Editing an antibody Fv against a NUDIX hydrolase

The target is a NUDIX hydrolase from Alphaproteobacteria: MKKQKRRRQVAALPYWIDPHGELKLLLVTSRDTGRWVLPKGWPMKGRRLYEAAKIEAFEEAGIDGKIGKKAVGEYDYDKDGEVPCRVRVYPLSVAGLRDEWPEMDERQRQWHCPGVAADLVDERDLKALLRSTPAILDLSVDRRT

The starting Fv, with heavy (H:) and light (L:) chains each numbered sequentially: VH: QVQLQESGPGLVKPSETLSLTCTVSGFSDGINLDHWVRQAPGKGLEWLGVISNSGRRSYNTPFTSRLTISVDTSKNQFSLKLSSVTAADTAVYYCARGQLLHFDHWGQGTLVTVSS VL: EIVLTQSPDFQSVTPKEKVTITCRASQSVYELLHWYQQKPDQSPKLLIKHASILQSGIPSRFSGSGSGTDFTLTINSLEAEDAATYYCQQSNSFPLTFGQGTKLEIK

The two are predicted to dock like this:
């Protein structure tokens, strides 16, 4: 029997260029352990993967913005130590943060520079993605503020 | 899966322009970065530069005045032009692709000899 | 520019032995270090990304470790088909750079 394939999840990589031109990434705490993660969840019936990622970013972090349709990367993790998942990550240009949002009582959100964000997350592929974000965005999108 | 194939002249005269094309076939979801890497005979790998889907570029420092990397999205191609070549530019030239800045896919390589 | 120094440059090894190749970066590249295998007259092939993540289809006898400046590629129980040149590559900073290579031959 072949090993079971990893289950698909989607995540947003929320980013903002501050008034000084510095790139910032938004992280949230997980509900279970309080560890820092990207806003993420399962695919949604009838929605494209990047649309589901945008919805999760609103529900988990209160983010309004423009989601990119092309993924910047993927990373693997084991949900609850048991369920192997592969997370596809979409870039989200943050336009604003809501003061009230669906999961505000369950999660914290914080802005960090890419290096600090990478230090805060657990997964090696996610650390690499977060550290690489300045270069990927420089090559792929306009970073003007 | 994604496949890359280099094409172009295998012999270039000194002082002329080396010109290569990489044709990409197969589906690749997400943001892709396309690279040129070369390897002189018996030597190691040398990164030349990268181009993104949007056409933005980064070149290795010694090549900034001689190197142009371009993309033609209508043909699924990207290209290399290296001007004012010398014997030191004799190498196998590889095209490569990755979503991040490591090289998931490589072409088979093409030898370009710079000789009179 | 980040210089990657591999050790050794060359090693002749007996099948079934454990082989260790090191890569030292001139400054921290964090986890952004990758390993490639190049067999004679072939293109390089990605073995390991982000220091330790084994690529699909690569035999489990290959493993990678390290972070920061010191990285190791390990081949447990070398096979004859592993005769090749191995390169590390960093993606922390432009320009992207490779190590000088480590050539493995079978005794």
């Amino acid at each position: 029997m072949k090993k079971q394939k990893r289950r698909r999840q989607v995540a947003a990589l929320p980013y903002w260029i501050d008034p000084h031109g510095e790139l910032k990434l938004l992280l949230v705490t997980s509900r279970d352990t309080g560890r820092w993660v990207l806003p993420k969840g399962w695919p949604m019936k009838g929605r494209r993967l990047y649309e589901a990622a945008k919805i999760e970013a609103f529900e988990e972090a209160g983010i309004d913005g423009k989601i990119g349709k092309k993924a910047v990367g993927e990373y693997d993790y084991d949900k609850d130590g048991e369920v192997p998942c592969r997370v596809r990550v979409y870039p989200l240009s943050v336009a604003g943060l809501r003061d009230e949002w669906p999961e505000m009582d369950e999660r914290q959100r914080q802005w960090h520079c890419p290096g600090v964000a990478a230090d805060l997350v657990d997964e090696r592929d996610l650390k690499a993605l977060l550290r690489s974000t300045p270069a990927i965005l420089d090559l792929s999108v306009d970073r003007r503020t | 899966q994604v496949q890359l194939q280099e094409s172009g002249p295998g012999l270039v005269k000194p002082s002329e322009t080396l010109s290569l094309t990489c044709t990409v076939s197969g589906f690749s979801d997400g943001i892709n970065l396309d690279h040129w890497v070369r390897q002189a005979p018996g030597k190691g790998l040398e990164w030349l530069g990268v181009i993104s889907n949007s056409g933005r570029r980064s070149y290795n420092t010694p090549f900034t005045s001689r190197l142009t990397i371009s993309v033609d999205t209508s043909k699924n191609q990207f290209s290399l032009k290296l001007s004012s070549v010398t014997a030191a530019d004799t190498a196998v030239y590889y095209c490569a692709r990755g979503q991040l800045l490591h090289f998931d896919h490589w072409g088979q390589g093409t030898l370009v000899t710079v000789s009179s | 520019e980040i210089v990657l120094t591999q050790s050794p440059d060359f090693q002749s090894v007996t099948p079934k032995e454990k082989v260790t190749i090191t890569c030292r970066a001139s400054q921290s590249v964090y986890e952004l270090l990758h390993w490639y295998q190049q067999k004679p007259d072939q293109s390089p092939k990605l073995l390991i990304k982000h220091a330790s993540i084994l690529q699909s289809g690569i035999p489990s006898r290959f493993s990678g470790s390290g972070s920061g400046t010191d990285f190791t590629l390990t081949i447990n129980s070398l096979e004859a088909e592993d005769a090749a040149t191995y390169y590390c590559q960093q993606s922390n900073s432009f320009p992207l750079t490779f190590g000088q290579g480590t050539k493995l031959e079978i005794k």

All structures and binding changes here are computed rather than measured, reflecting how a structure prediction model judges each variant's interface.

1. H:Leu33, in CDR-H1, rests against the target's Leu139. What happens with phenylalanine in place of H:Leu33? Result: The variant is far less likely to bind than the starting design, by the model. No reliable pose emerges, so the reason is an inference: the space beside Leu139 may suit leucine but not a larger, rigid ring.

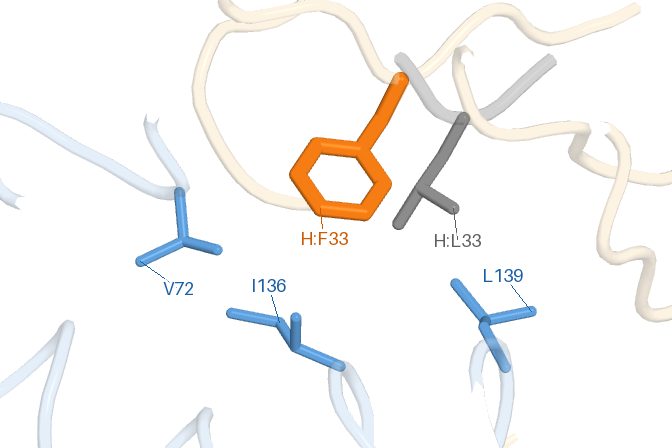
Phenylalanine (orange) in place of H:Leu33 (gray), with target residues Val72, Ile136 and Leu139 (blue). These views use one predicted model apiece and draw its polar contacts as dashes; the description keeps to bonds found in a majority of the models.

2. In CDR-L2, L:Ile53 lies against the target's Arg124. How does tryptophan in place of L:Ile53 fare? Result: By the model, binding is much less likely than for the parent sequence, and the complex is uncertain. Tryptophan can stack on arginine, but here it is probably too bulky.

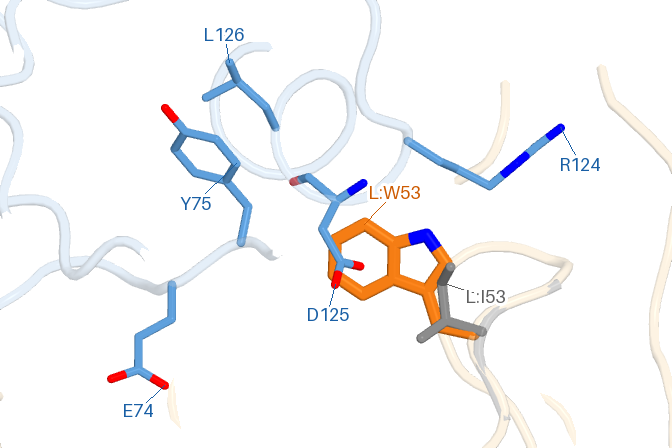
Tryptophan in place of L:Ile53, overlaid on the parent's pose, near target Arg124, Asp125 and Leu126.

3. H:Leu101, in CDR-H3, only grazes the target's Ala135 and Leu139. Does isoleucine in place of H:Leu101 matter? Result: This variant is less likely to bind, by the model, and has no dependable pose. Such light contacts explain little, though branching nearer the backbone could alter the loop's shape.

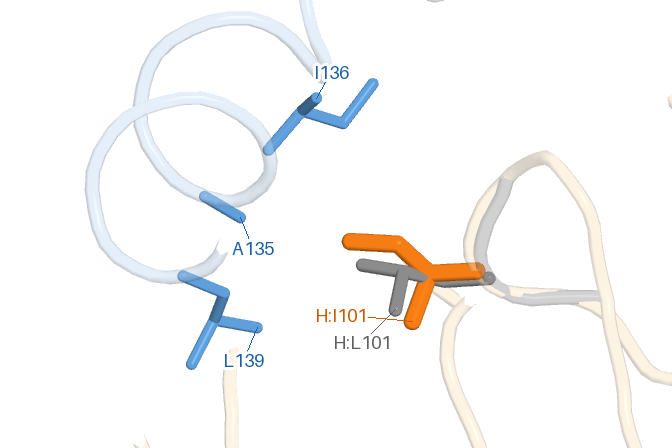
Isoleucine in place of H:Leu101, with target Ala135, Ile136 and Leu139.

4. L:Tyr30, in CDR-L1, leans on the target's Arg131. What does glutamine in place of L:Tyr30 do? Result: The model finds the variant far less likely to bind and cannot place it with confidence. An aromatic ring offers arginine a broad, flat surface, which flexible glutamine presumably cannot supply.

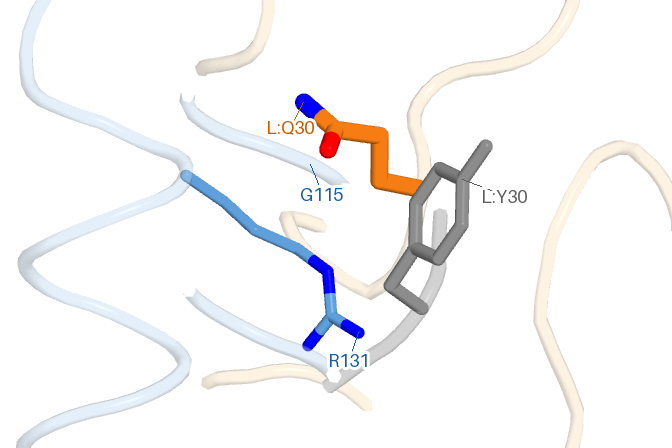
Glutamine in place of L:Tyr30, with target Gly115 and Arg131.

5. H:Ser52, in CDR-H2, touches the target's Leu139 and hydrogen-bonds to its backbone. What follows from isoleucine in place of H:Ser52? Result: Binding becomes far less likely, by the model, with no clear docking. Isoleucine has no hydroxyl for that bond and probably crowds the target's backbone too.

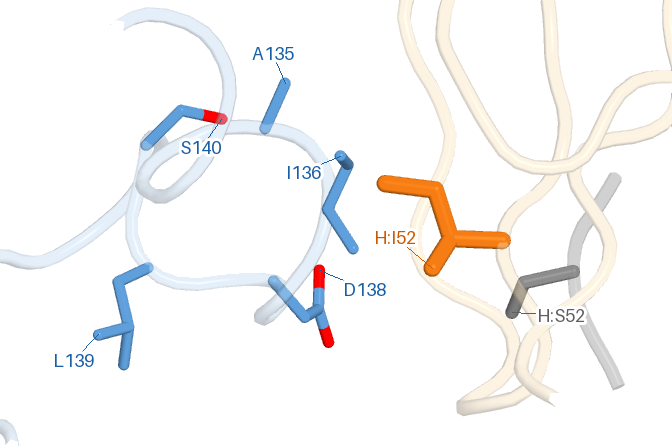
Isoleucine in place of H:Ser52, near target Asp138, Leu139 and Ser140.

6. L:His50, in CDR-L2, hydrogen-bonds to the target's Asp125 and sits against its Ala128. How does this site take tryptophan in place of L:His50? Result: By the model, the variant is much less likely to bind, and its position is unresolved. Both rings can donate a hydrogen bond, but the larger may be unable to aim at Asp125 while fitting beside Ala128.

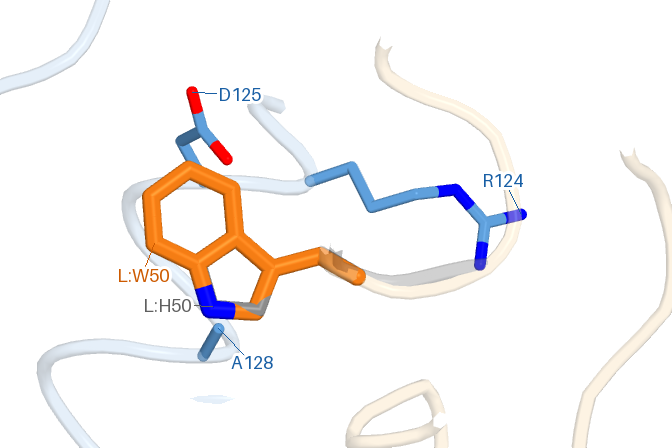
Tryptophan in place of L:His50, overlaid on the parent's pose, with target Arg124, Asp125 and Ala128.

7. Next door, L:Ala51 just brushes the target's Arg124. What about histidine in place of L:Ala51? Result: The variant is about as likely to bind as the parent sequence, by the model, and alanine stays. Histidine also only brushes Arg124, suggesting that there is room here but little to gain from a polar ring.

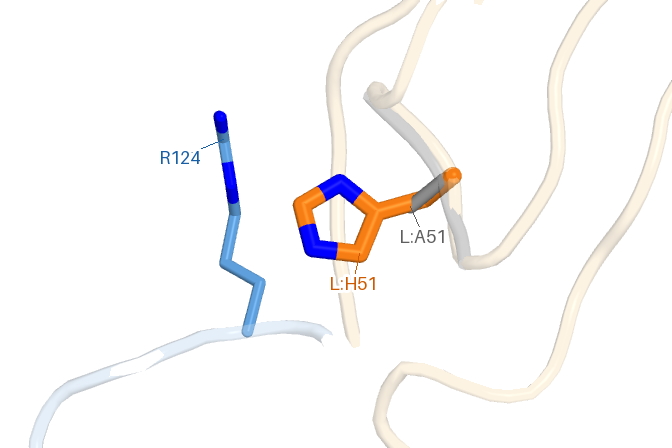
Histidine in place of L:Ala51, with target Arg124.

8. H:Ile31, in CDR-H1, contacts the target's Lys70 and Ser140, and its backbone hydrogen-bonds to that of target Ala71. What comes of valine in place of H:Ile31? Result: The model rates binding as less likely and gives no trustworthy pose. Valine has the same backbone but one carbon fewer, so isoleucine's extra reach may help seat the loop.

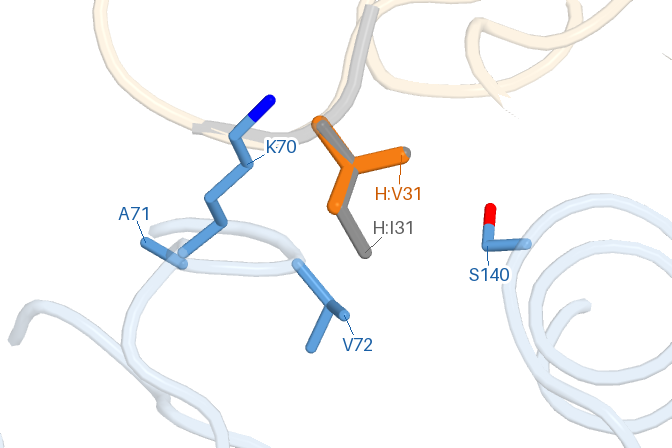
Valine in place of H:Ile31, with target Lys70, Ala71, Val72 and Ser140.

9. H:Val50, in CDR-H2, is another residue pressed against the target's Leu139. What is the effect of tryptophan in place of H:Val50? Result: The variant is far less likely to bind, by the model, and settles into no convincing arrangement. The double ring plausibly fills the space that Leu139 needs.

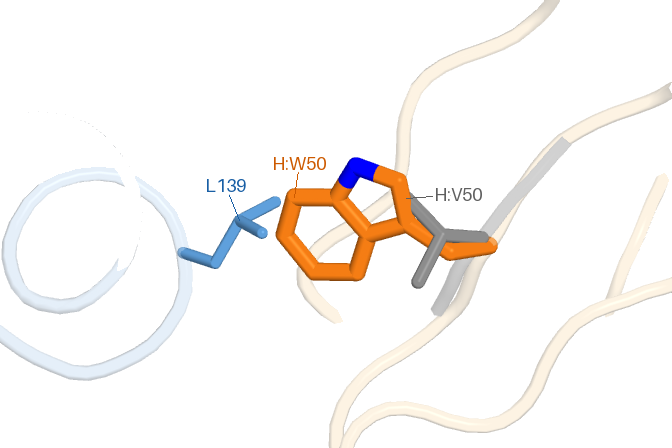
Tryptophan in place of H:Val50, overlaid on the parent's pose, with target Leu139.

10. L:Glu31, in CDR-L1, forms a salt bridge with the target's Arg131 and a hydrogen bond to the backbone of its Ala128. How does tyrosine in place of L:Glu31 compare? Result: Binding is much less likely, by the model, and the new contacts cannot be read with confidence. Losing the negative charge beside Arg131 is a likely cause.

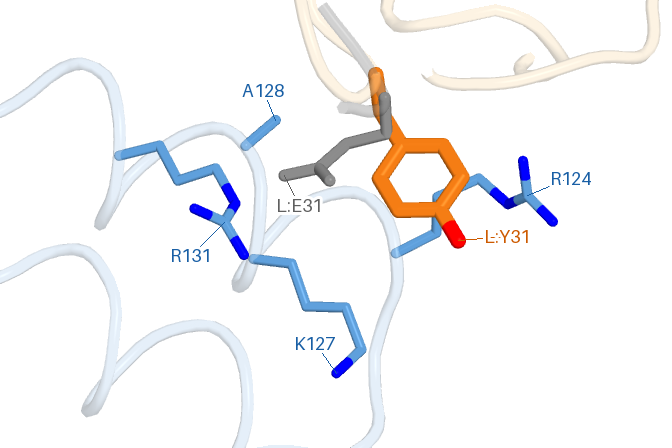
Tyrosine in place of L:Glu31, with target Arg124, Lys127, Ala128 and Arg131.

11. The parent sequence is still the starting design, with L:Ile53 against the target's Arg124. What happens with asparagine in place of L:Ile53? Result: This variant is more likely to bind, by the model, and becomes the parent sequence. L:Asn53 trades the Arg124 contact for a hydrogen bond to target Asp125. A compact polar donor seems to suit this charged patch better than isoleucine or tryptophan does.

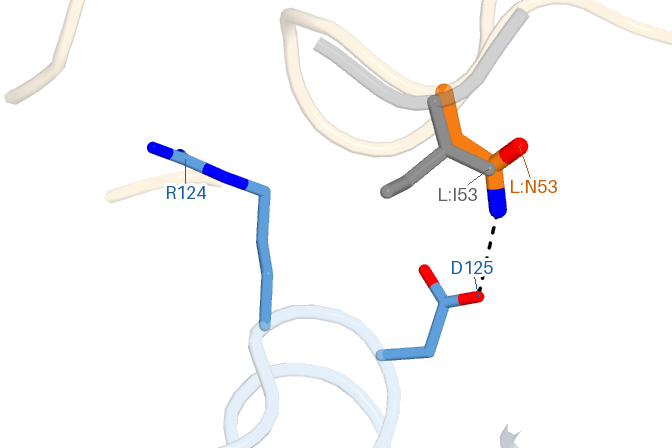
Asparagine in place of L:Ile53, with target Arg124 and Asp125.

12. With L:Asn53 carried forward, H:Leu33 still meets the target's Leu139. How does phenylalanine in place of H:Leu33 fare in this background? Result: Once more the model finds binding far less likely and the pose unreliable. The light-chain edit apparently does nothing to make room for a ring near Leu139.

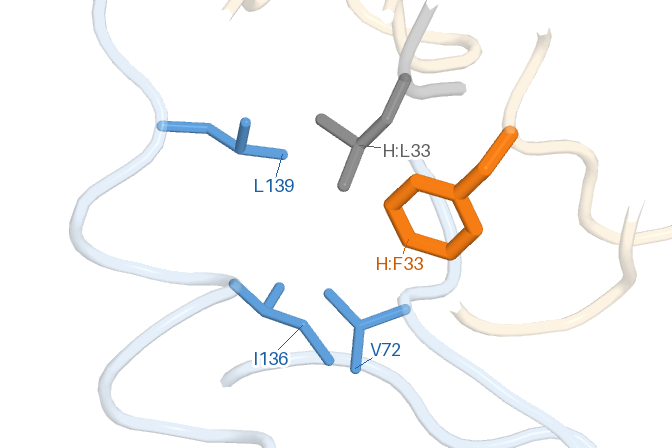
Phenylalanine in place of H:Leu33, with target Val72, Ile136 and Leu139.

13. H:Gln99, in CDR-H3, makes only glancing contact with the target's Val72, Gly73 and Ile136. What does threonine in place of H:Gln99 do? Result: By the model, the variant is far less likely to bind, and its placement is uncertain. The old contacts do not explain so large a change; threonine's branch next to the backbone may disturb the loop.

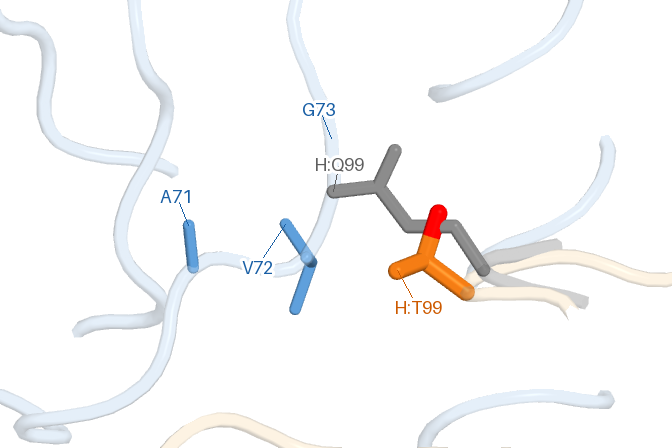
Threonine in place of H:Gln99, overlaid on the parent's pose, with target Ala71, Val72 and Gly73.

14. In the parent sequence, L:Glu31 lies along the target's Arg124, Lys127 and Ala128, keeping its hydrogen bond and its salt bridge to Arg131. What follows from lysine in place of L:Glu31? Result: The model makes binding much less likely and offers no firm pose. Lysine probably repels this basic patch, and since neutral tyrosine also fares badly, the negative charge itself appears to matter.

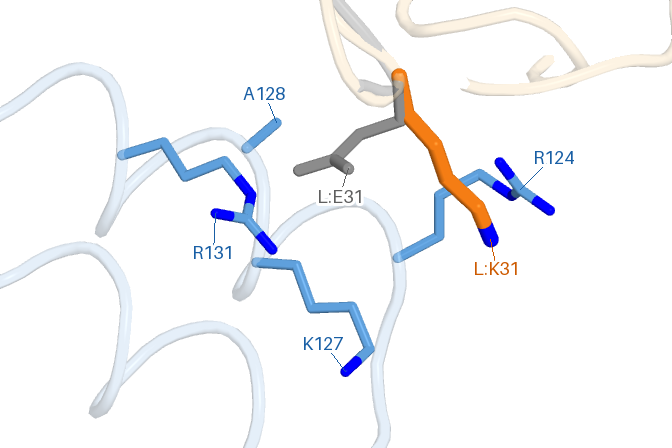
Lysine in place of L:Glu31, overlaid on the parent's pose, with target Arg124, Lys127, Ala128 and Arg131.

15. L:Ala51 still scarcely reaches the target's Arg124. What about leucine in place of L:Ala51? Result: Binding is more likely, by the model, and the edit joins L:Asn53 in the parent sequence. L:Leu51 packs against Arg124, while L:His50 gives up a contact it had with that residue. Leucine may fit along arginine's hydrocarbon stem in a way that short alanine and polar histidine do not.

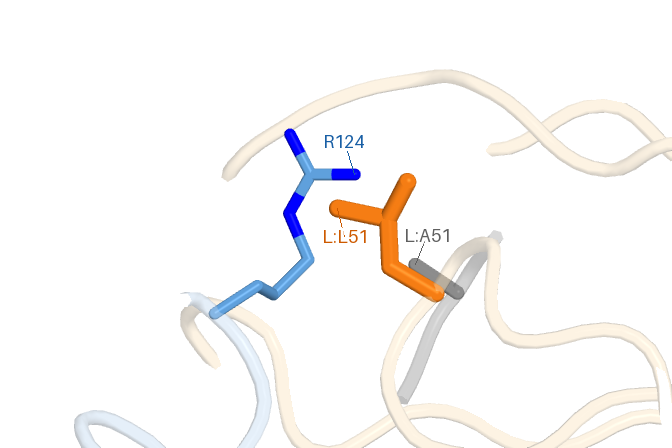
Leucine in place of L:Ala51, with target Arg124.

16. In this parent sequence, H:Gln99 hydrogen-bonds to the backbone of target Ala71 and rests on target Val72. What is the effect of asparagine in place of H:Gln99? Result: By the model, binding is about as likely as before, and glutamine stays. H:Asn99 makes no consistent contact with the target, so glutamine's contacts seem dispensable. That fits the idea that threonine's trouble is its shape, although the two edits have different parents.

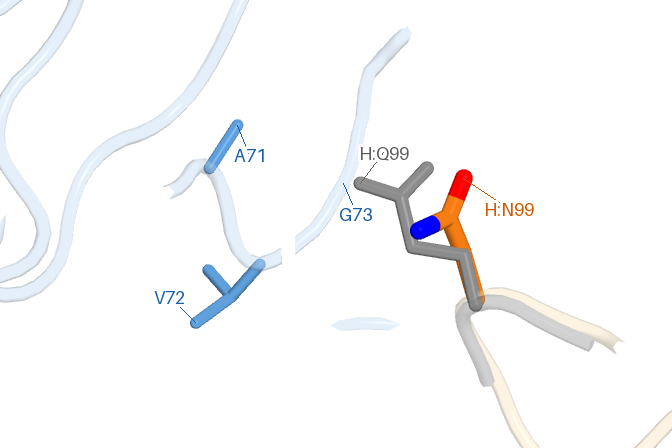
Asparagine in place of H:Gln99, with target Ala71, Val72 and Gly73.

17. H:Asn53, in CDR-H2, lightly touches the target's Lys70. How does aspartate in place of H:Asn53 compare? Result: The variant is more likely to bind, by the model, and the edit is kept. H:Asp53 forms a salt bridge with Lys70. Elsewhere, H:Ile31 exchanges target Ser140 for Val72, and L:Phe94 loses its contact with target Leu139. The likely benefit is a complementary charge added with almost no change in size.

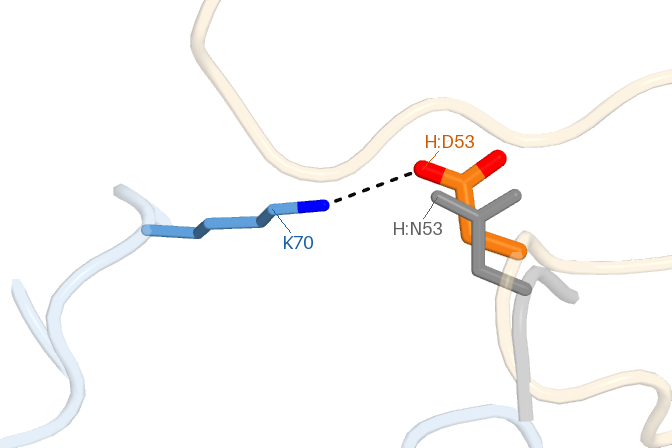
Aspartate in place of H:Asn53, with target Lys70.

The best design carries H:Asp53, L:Leu51 and L:Asn53. By the model, it is far more likely to bind than the starting design, and its interface is predicted with confidence.

Its sequence: VH: QVQLQESGPGLVKPSETLSLTCTVSGFSDGINLDHWVRQAPGKGLEWLGVISDSGRRSYNTPFTSRLTISVDTSKNQFSLKLSSVTAADTAVYYCARGQLLHFDHWGQGTLVTVSS VL: EIVLTQSPDFQSVTPKEKVTITCRASQSVYELLHWYQQKPDQSPKLLIKHLSNLQSGIPSRFSGSGSGTDFTLTINSLEAEDAATYYCQQSNSFPLTFGQGTKLEIK

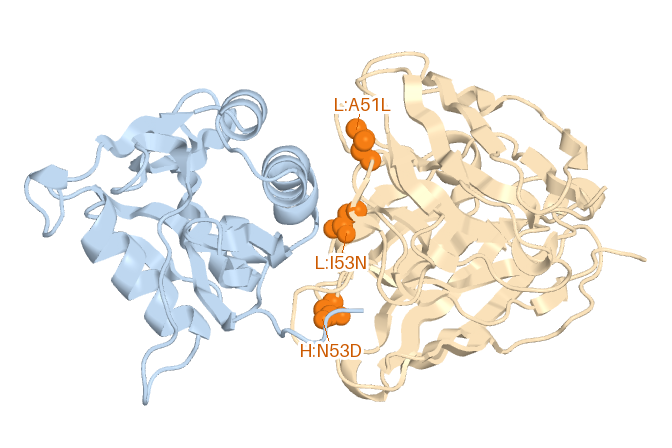
The final complex, with the target in pale blue, the binder in pale orange and the side chains that differ from the start as orange spheres.

What, then, does this target want from a binder? Around its Leu139, the predictions favor modest aliphatic side chains at H:Leu33 and H:Val50, with a small hydroxyl at H:Ser52 to bond to the backbone. H:Ser54 and H:Arg56 also hydrogen-bond to that stretch of backbone, though no variant tests them. Along target Lys70 to Val72, the predictions favor isoleucine over valine at H:Ile31 and an acid at H:Asp53, while the untested H:Asp29 pairs with target Arg88.

On the target's helical stretch from Arg124 to Arg131, they favor a matching partner for each exposed side chain: an aromatic ring at L:Tyr30 and an acid at L:Glu31 for Arg131, compact hydrogen-bond donors at L:His50 and L:Asn53 for Asp125, and an aliphatic L:Leu51 for Arg124.

The predictions argue against larger side chains around target Leu139, tryptophan beside target Asp125, and removing or reversing the charge of L:Glu31. They also disfavor branching next to the backbone at H:Gln99 and H:Leu101, even where contact with the target looks slight.